Designing a Nanobody Surface for a Greasy, Arginine-Edged Site

The target is a Rap1a immunity protein domain-containing protein from Sphingomonadales, and the binder is a nanobody. The site poses a mixed chemical problem. Its centre is greasy, with leucines, prolines and aromatic rings that favour close packing, but arginines line its edge and polar groups lie between. A binder must therefore bury apolar side chains while placing charge and hydrogen-bonding groups where the target can answer them. All structures and binding effects described here are computed; none is measured. Each design is compared with the baseline, the best design so far. Residues are numbered sequentially along each chain, not by an antibody scheme.

Target sequence: MKLKVLIVLAALMGSSNLPASASDTPRFDGKALLQQCDSAEPLIAMSCWSFITGVLEGSLATSAAREEKPIICLPEVYSQRMIRDSVLAWIRLNEQYQPLSSGPLVTQAMRRQFPCNSD

Starting nanobody, the first baseline: QVQLVESGGGLVQAGGSLRLSCVVSGSIGRIILAGWYRQAPGKQRELVAAILEGGLPEYVDSVKGRFTISKDNAKKTVYLQMNSLKPEDTADYFCNLLLYGDTPEDVWGQGTQVTVSS

A model of the two together, with the target as the first chain:
Amino acid sequence: MKLKVLIVLAALMGSSNLPASASDTPRFDGKALLQQCDSAEPLIAMSCWSFITGVLEGSLATSAAREEKPIICLPEVYSQRMIRDSVLAWIRLNEQYQPLSSGPLVTQAMRRQFPCNSD
Amino acid sequence: QVQLVESGGGLVQAGGSLRLSCVVSGSIGRIILAGWYRQAPGKQRELVAAILEGGLPEYVDSVKGRFTISKDNAKKTVYLQMNSLKPEDTADYFCNLLLYGDTPEDVWGQGTQVTVSS
């Protein structure tokens, strides 16, 4: 950090300067998501579930608001557990993509696991 | 079947630039995920840069501000512009694509060597 050299008399700032900028903010990537999903702590595990559900609902809501065909097509009969387990299985199998941001990663996993009339 | 042809690797002095290209042939699917990965001797393969359909480019911290990933959907080509190269960027660079359509899995190129001398 270049600024720490100039702030000798601002010693109160010396150890706490500078939180990461927006470009340095840690990404919530697929590895972090899997750690949440594998946690024995109920609130952390619920965060995994809520994140996956949020991505799904956000995608569906966005398509509806834009009057566009959805990019994720759920079967007539499904459960939230089935959706979560399918997404996580795909992410675990595709380790090369785990460093990617979790939102886009979960979206692409859902597109692969629940394709829309592309067969 | 899908084939990836990588080019643009080579030997370059530190501070120099290279542009890698990854040309897709044999596929009618659109690119939904494109990534460049690298593997240095004795190390695990790591993500360098990726771009998802409809998403912003993502970079590993060590290359932010120096590398730029882009794609040309009409030419089915993915690029990695590498500027301000450092000796630690020396590695085999691999293109990886995930295509939407009948393609069963992601596809990898054979790799192109980048060597940065000090």

In the starting pose, binder L33, L52 and L98 cover the greasy centre around target Y97, L100 and P104. Binder E53 pairs with target R111, and the third loop (CDR3) runs past target Y97 and R112.

1. The first design carries E58->S, at the end of the second loop (CDR2). In the baseline, binder E58 packs against target L100 and S101 and hydrogen-bonds to S101, both to its side chain and to its backbone. Given E58->S, the variant is expected to fall far short of the baseline in binding the target, so the baseline stands. No reliable pose emerges for S58. A likely reason is size: serine is polar too, but probably too short to replace both the packing and the hydrogen bonds.

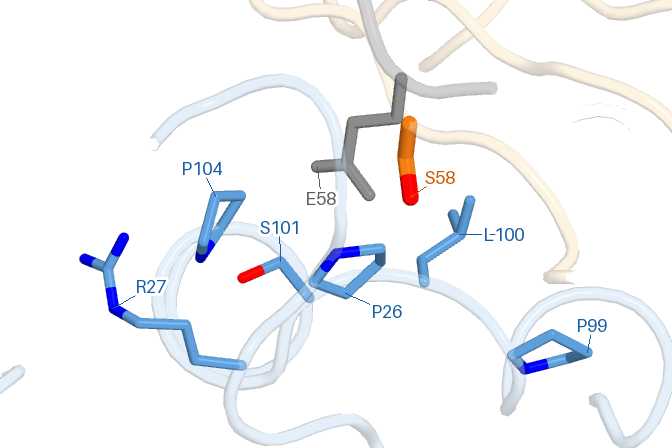
Close-up of E58->S, with the old side chain gray, the new one orange and target residues, including L100 and S101, blue. Here and below, any dashes link polar atoms that lie close in one sampled model; the text follows the consensus of the predictions, so the two can differ.

2. The next design combines L97->F and Y100->K, both in CDR3. Binder L97 makes only slight contact with target Y97, and binder Y100 only grazes target R111, P115 and C116. It is the L97->F, Y100->K variant whose binding is assessed here, and that binding is predicted to be weaker than the baseline's, which is kept. F97 gains nothing over L97, while K100 lies lightly against target R112, C116 and S118. Lysine brings positive charge towards an arginine-rich edge, a plausible cost, though the two changes are not separated.

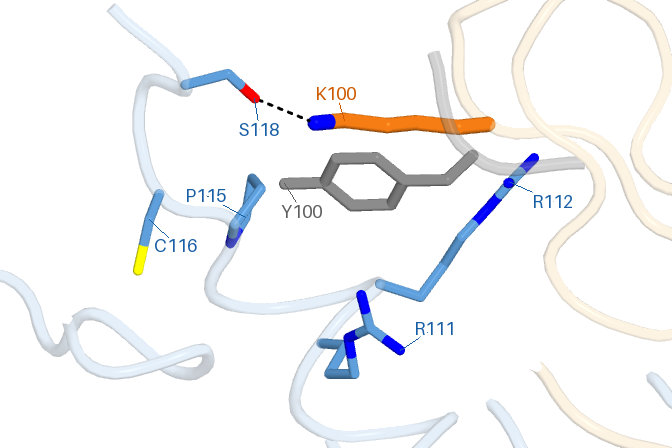
Close-up of Y100->K beside target R111, R112, P115, C116 and S118.

3. Here R30->E in the first loop (CDR1) is paired with D102->H in CDR3. Binder R30 sits near target R111, two like charges together; binder D102 has no lasting contact with the target. Summary for R30->E with D102->H: a predicted setback, and the baseline is unchanged. E30 does form a salt bridge with target R111, and H102 still finds no stable partner. Elsewhere, binder L52 loses its packing against target Q108. The new salt bridge would suggest a gain, so the contacts do not readily explain the result.

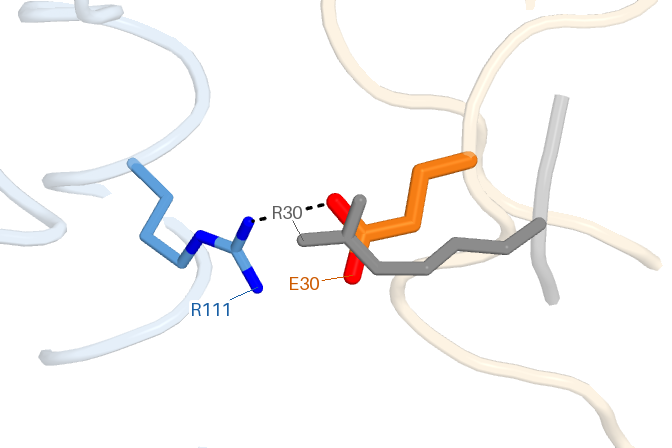
Close-up of R30->E beside target R111.

4. This design makes R30->S, removing the positive charge near target R111, together with Y100->L, at the tyrosine that skims target R111, P115 and C116. Curator note: with both changes in place, the binder plausibly binds the target about as well as before, by prediction, and the baseline is retained. S30 has no lasting contact, and L100 touches target R111 and R112 only lightly. Since neither original side chain is firmly engaged, there may be little to lose here.

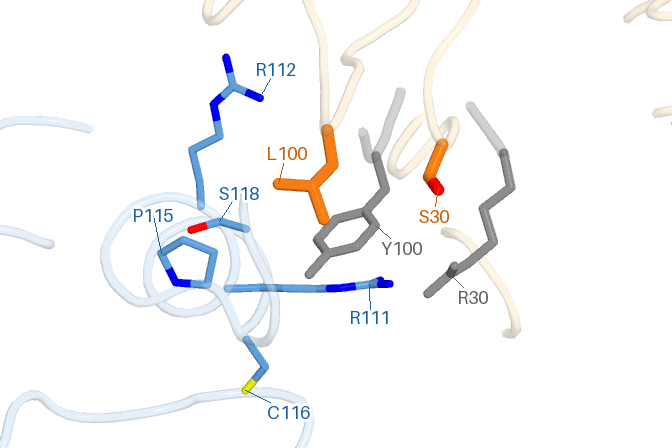
Close-up of R30->S and Y100->L near target R111, R112, P115, C116 and S118.

5. A single change, E53->K, reverses the charge of a CDR2 residue that forms a salt bridge with target R111. Per the model, E53->K probably lowers affinity for the target by a large margin, and the baseline remains. K53 has no dependable pose. The likely reason is electrostatic: lysine cannot pair with an arginine and would be expected to repel it.

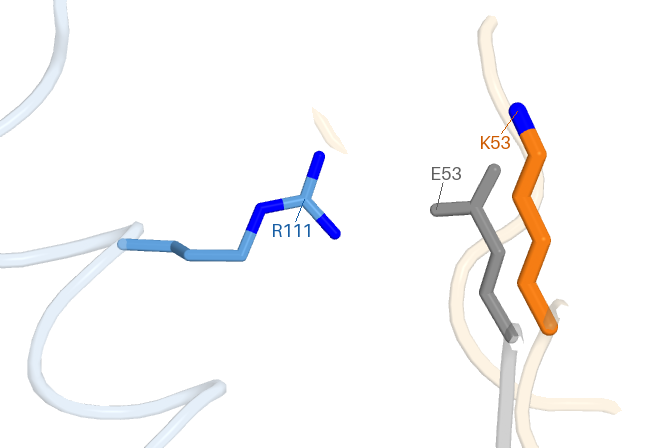
Close-up of E53->K beside target R111.

6. Two changes come together, L52->D in CDR2 and N96->Y in CDR3. Binder L52 packs against target L100, P104 and Q108, while binder N96 packs against target Y97 and hydrogen-bonds to it. Given L52->D and N96->Y, the variant is expected to fall far short of the baseline, which carries on. Neither new residue is placed with confidence. An aspartate charge suits a leucine-and-proline surface poorly, but the contribution of each change remains unknown.

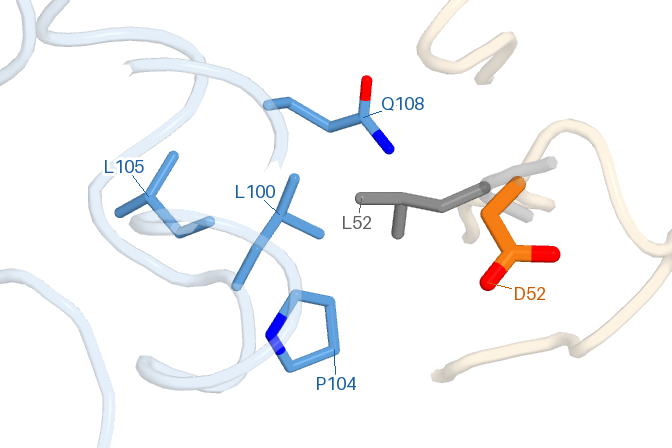
Close-up of L52->D, the variant laid onto the earlier design's pose, near target L100, P104, L105 and Q108.

7. The pair L98->F and L99->V alters neighbouring CDR3 residues. Binder L98 packs against target W90 and Y97; binder L99 holds target R112 through a hydrogen bond from its own backbone. It is this double variant whose binding is assessed, and it is predicted to be much weaker than the baseline, which is kept. The model gives no trustworthy pose for either residue. Phenylalanine is bulkier than leucine and may not fit at position 98, but the pair cannot be divided.

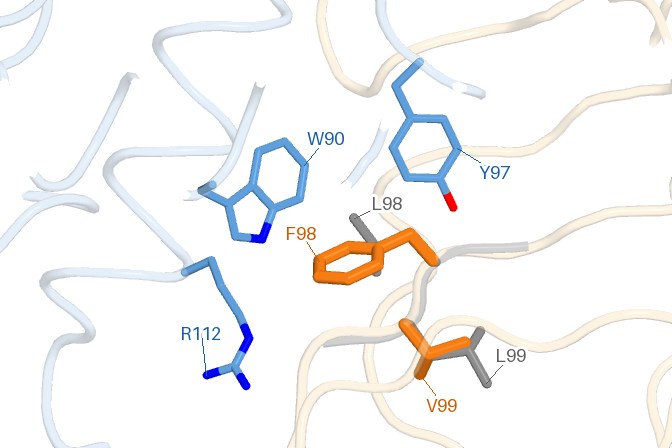
Close-up of L98->F and L99->V near target W90, Y97 and R112.

8. A50->G in CDR2 is joined by D106->G in CDR3. Binder A50 lightly touches target L100, and binder D106 hydrogen-bonds to target Q96. Summary for A50->G with D106->G: a predicted setback, leaving the baseline in place. G50 still grazes target L100, and G106 has only faint contact with target N94, Q96 and Y97. Binder Y100 now packs against target D119, while binder K64 is no longer close to target R27. Losing a hydrogen bond and a small apolar side chain could each matter, and this design alone cannot say which does.

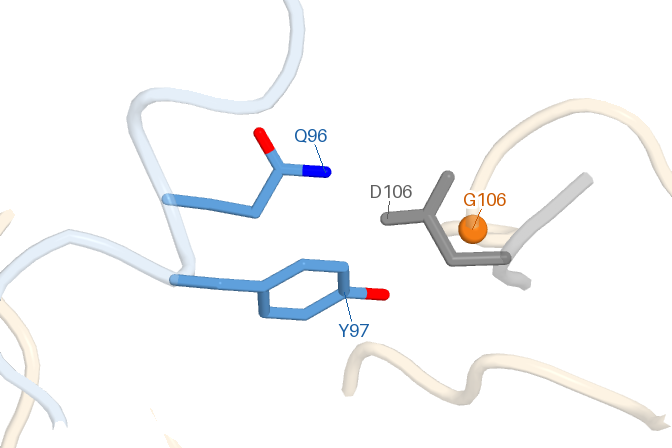
Close-up of D106->G in the double variant, beside target Q96 and Y97.

9. Now D106->G is made alone, again removing the side chain that hydrogen-bonds to target Q96. Curator note: with D106->G in place, the binder plausibly binds the target about equally well, by prediction; the baseline does not change. G106 keeps slight contact with target N94, Q96 and Y97, and the backbone of binder P104 gains a hydrogen bond to target W90, which may compensate. Set beside the previous design, this points to A50->G as the costly part of that pair, at least when G106 is present.

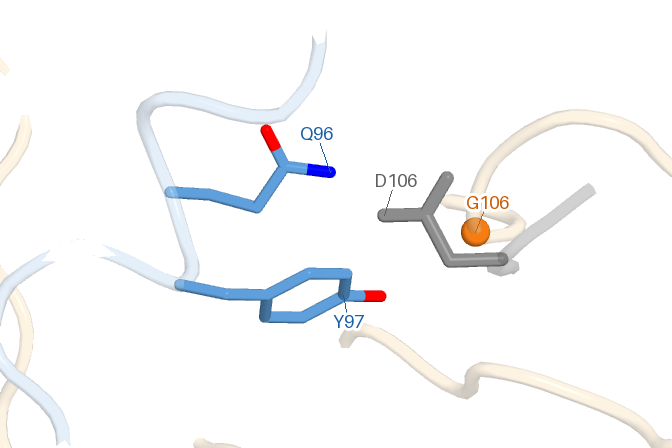
Close-up of D106->G as a single change, beside target Q96 and Y97.

10. CDR3 changes again, with L97->V and L99->Y. Binder L97 only brushes target Y97, and the backbone of binder L99 hydrogen-bonds to target R112. Per the model, the pair probably lowers affinity for the target, so the baseline stays. Neither V97 nor Y99 settles into a credible position. The larger, more polar tyrosine may disturb the loop whose backbone reaches R112, but the contacts do not establish this.

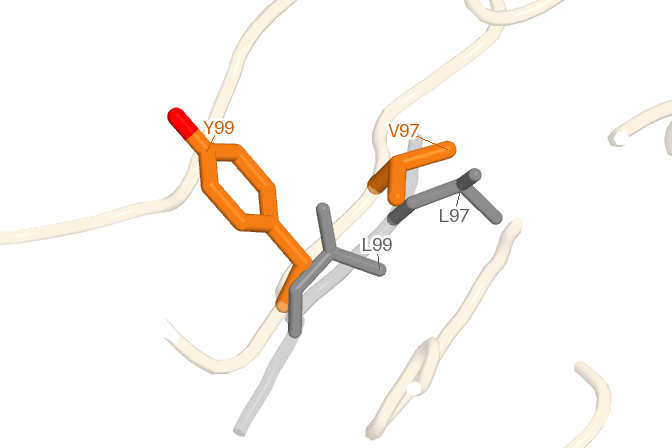
Close-up of L97->V and L99->Y, with no target residue close enough to be drawn.

11. This design joins L52->F in CDR2 with L98->N in CDR3. Binder L52 packs against target L100, P104 and Q108, and binder L98 against target W90 and Y97. Given these changes, the variant is expected to surpass the baseline in binding the target, and F52 and N98 are carried forward. F52 keeps all three of the leucine's partners; N98 keeps Y97 but not W90. Binder A50 now packs against target L100, L56 against P104 and Y100 against D119. The broader aromatic ring may fill the greasy centre better, though credit cannot be split between the changes.

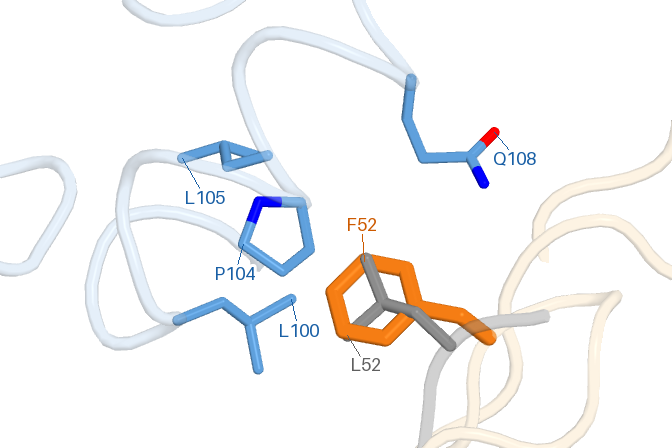
Close-up of L52->F beside target L100, P104, L105 and Q108.

12. On the new baseline, L33->I reshapes a CDR1 side chain that packs against target Y97 and L100. It is the L33->I variant whose binding is assessed here, and that binding is predicted to be stronger than the baseline's, so I33 is carried forward. I33 packs against target Y97 and Q108, and binder E105 gains a hydrogen bond to target W90. Both residues are apolar and similar in size, so the gain probably reflects a better fit of shape rather than a change in chemistry.

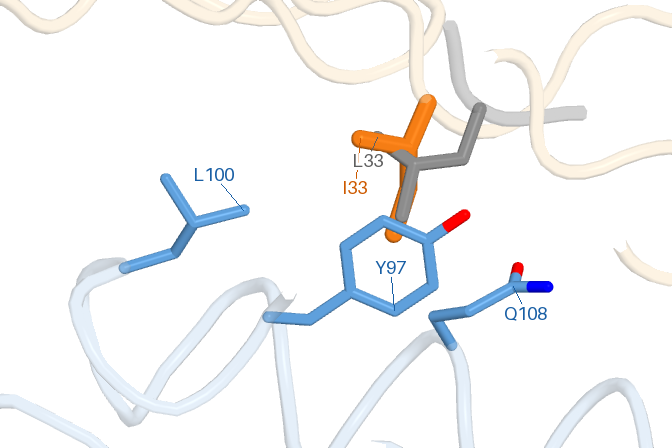
Close-up of L33->I beside target Y97, L100 and Q108.

13. I32->G in CDR1 is combined with L99->V in CDR3. Binder I32 packs against target Q108, and the backbone of binder L99 hydrogen-bonds to target R112. Summary for I32->G with L99->V: a predicted improvement, and both changes enter the baseline. G32 only skims Q108, while V99 preserves the backbone hydrogen bond. Binder E53 now packs against target R111 and Y100 hydrogen-bonds to Q108, but binder E105 loses its contacts with target W90 and R112, including a salt bridge. Less bulk at position 32 may let nearby residues settle, though the pair is not resolved.

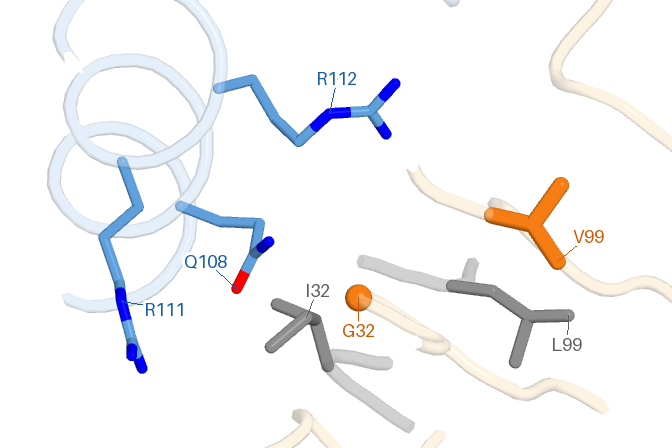
Close-up of I32->G and L99->V near target Q108, R111 and R112.

14. Next come L56->I in CDR2 and G101->A in CDR3. Binder L56 packs against target P104, and binder G101 barely reaches target R112. Curator note: with both in place, the binder plausibly binds the target much the same, by prediction, and the baseline is kept. Neither I56 nor A101 has a lasting contact, and binder F52 loses its packing against target Q108. These losses would suggest some harm, so the contacts leave the even result unexplained.

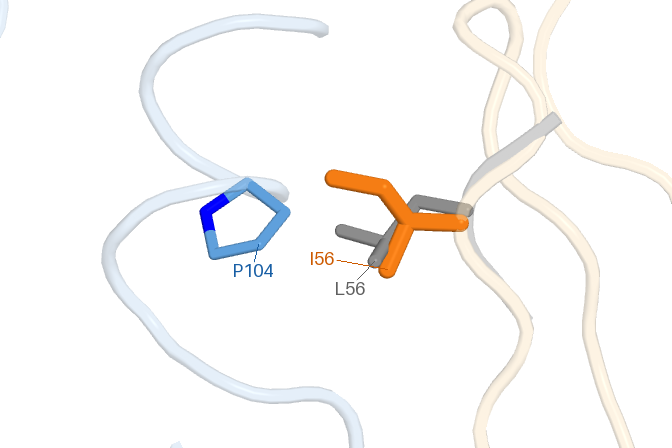
Close-up of L56->I beside target P104.

15. L56->I returns, now with P104->E in CDR3. Binder L56 packs against target P104, whereas the binder's own P104 has no stable contact. Per the model, this pair probably does not alter affinity for the target, and the baseline stays. I56 touches target P104 only faintly. E104 forms a salt bridge with target R112 and packs against it, but binder Y100 gives up its hydrogen bond to target Q108. The gain and the losses may offset each other.

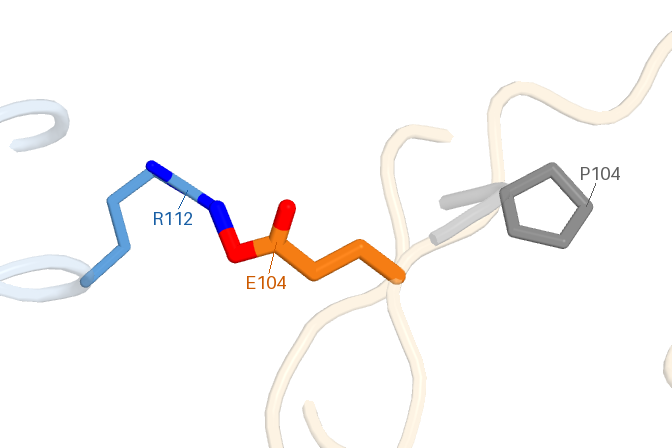
Close-up of P104->E beside target R112, with the old binder laid onto the new pose.

16. This design takes I33->L, restoring the original CDR1 residue, together with N96->R in CDR3. Binder I33 packs against target Y97, L100 and Q108; binder N96 packs against Y97 and hydrogen-bonds to it. Given both changes, the variant is expected to fall far short of the baseline, which holds. L33 keeps the same three partners, but R96 packs against target Q96 instead of Y97. Hydrogen bonds from binder N98, Y100 and D106 also disappear, while the backbone of binder Y59 gains one to target R27. The long, charged arginine may disrupt this polar contact, but the pair is not separated.

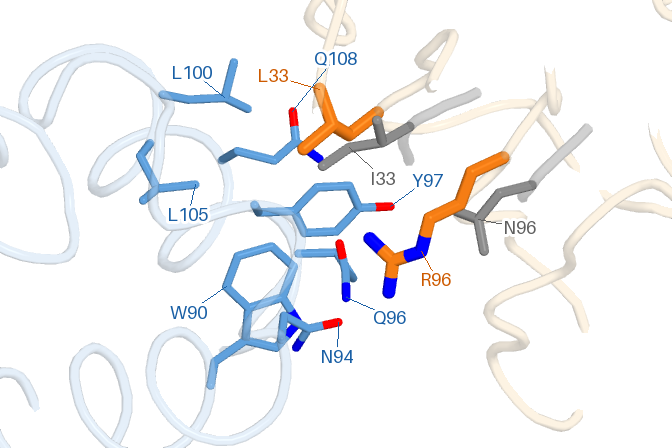
Close-up of I33->L and N96->R near target W90, N94, Q96, Y97, L100, L105 and Q108.

17. Position 33 is now tested alone with I33->S, replacing the side chain that packs against target Y97, L100 and Q108. It is the I33->S variant whose binding is assessed, and the prediction puts it far weaker than the baseline, which is retained. S33 hydrogen-bonds to target Y97, but the whole pose shifts. Binder L47 and F52 now pack against Y97, while binder Y37 loses its hydrogen bond to the backbone of target Q96, and A50 and L56 lose their packing. Small, polar serine probably cannot supply the apolar contact this spot needs.

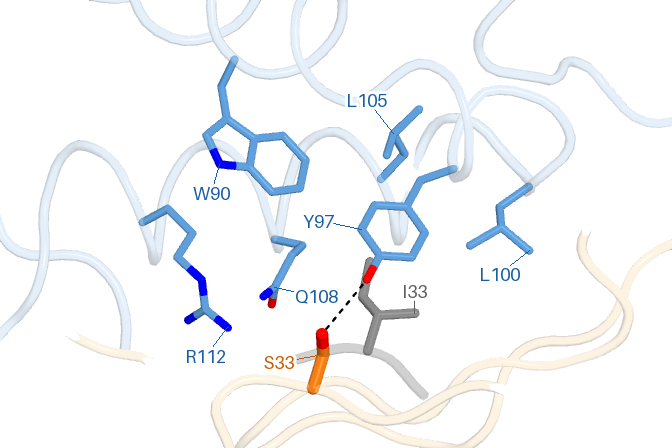
Close-up of I33->S near target W90, Y97, L100, L105, Q108 and R112.

18. I33->Y places an aromatic residue at that same position, alongside L97->G in CDR3, where the leucine only brushes target Y97. Summary for I33->Y with L97->G: by prediction, a large setback, and the baseline is unchanged. No convincing pose is found for either residue. Tyrosine is much larger than isoleucine and may not fit the space, but added freedom in the loop from glycine could also contribute.

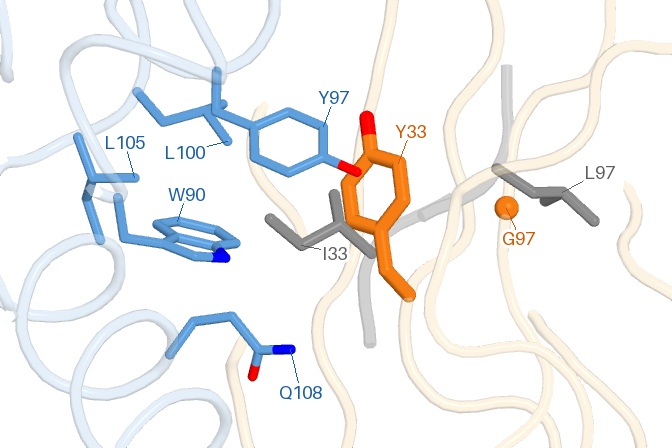
Close-up of I33->Y and L97->G near target W90, Y97, L100, L105 and Q108.

19. The last design makes E53->Y, at the CDR2 glutamate that packs against target Q108 and R111 and forms a salt bridge with R111. Curator note: with E53->Y in place, the binder plausibly binds the target worse, by prediction, and the baseline stands. Y53 only grazes R111. Binder N98 gains contacts with target W90 and Q108, and Y100 a hydrogen bond to R111, but F52 and L56 lose packing. Tyrosine has no negative charge with which to answer the arginine, the likeliest reason for the decline.

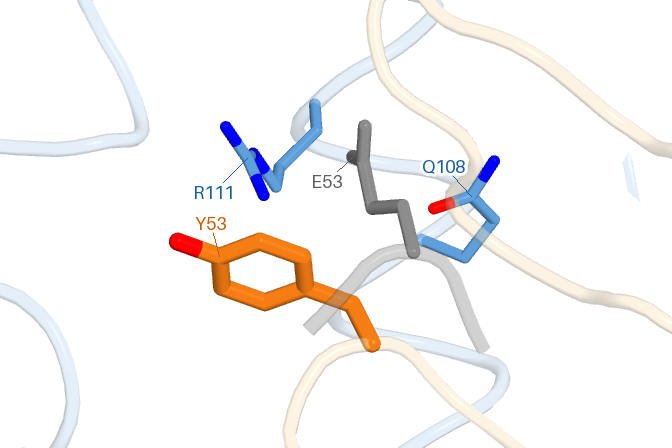
Close-up of E53->Y beside target Q108 and R111.

The overall best is therefore the design that entered the baseline with I32->G and L99->V, which also carries L33->I, L52->F and L98->N. Its predicted binding is far better than that of the starting nanobody.

Final nanobody sequence: QVQLVESGGGLVQAGGSLRLSCVVSGSIGRIGIAGWYRQAPGKQRELVAAIFEGGLPEYVDSVKGRFTISKDNAKKTVYLQMNSLKPEDTADYFCNLNVYGDTPEDVWGQGTQVTVSS

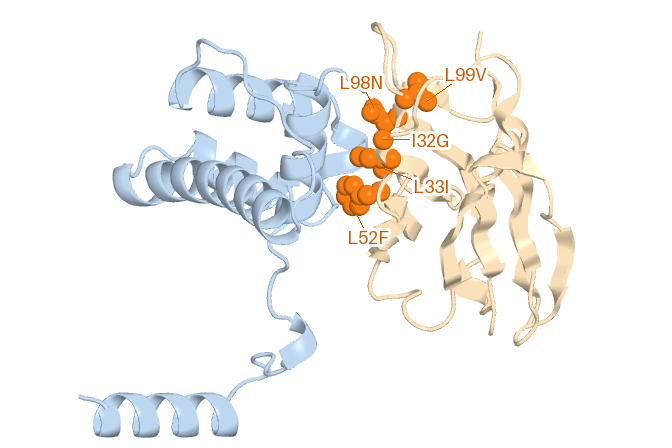
The whole final complex, with the target pale blue, the binder pale orange and the side chains that differ from the start shown as orange spheres.

What this target wants, as far as the predictions go, is a greasy centre framed by well-placed polar groups. They favour a compact, branched apolar residue at binder position 33: isoleucine is preferred to leucine, and serine is strongly disfavoured. At position 52, phenylalanine suits target L100, P104, L105 and Q108, although it was introduced alongside N98. Alanine at position 50 appears worth keeping beside target L100.

Around this centre, the predictions favour glutamate at 53 to pair with target R111, where both lysine and tyrosine fare worse, and glutamate at 58 to hold target S101, where serine fares far worse. In CDR3, asparagine at 96 and 98 engages target Y97. Replacing N96 coincides with large losses, but always in company with another change. At position 99 the useful contact comes from the backbone, and valine can maintain it. Positions 56 and 106 look more tolerant. Above all, the predictions advise against positive charge facing the arginines and against small polar side chains in the greasy centre, and they caution that a new salt bridge at the edge does not by itself ensure a gain.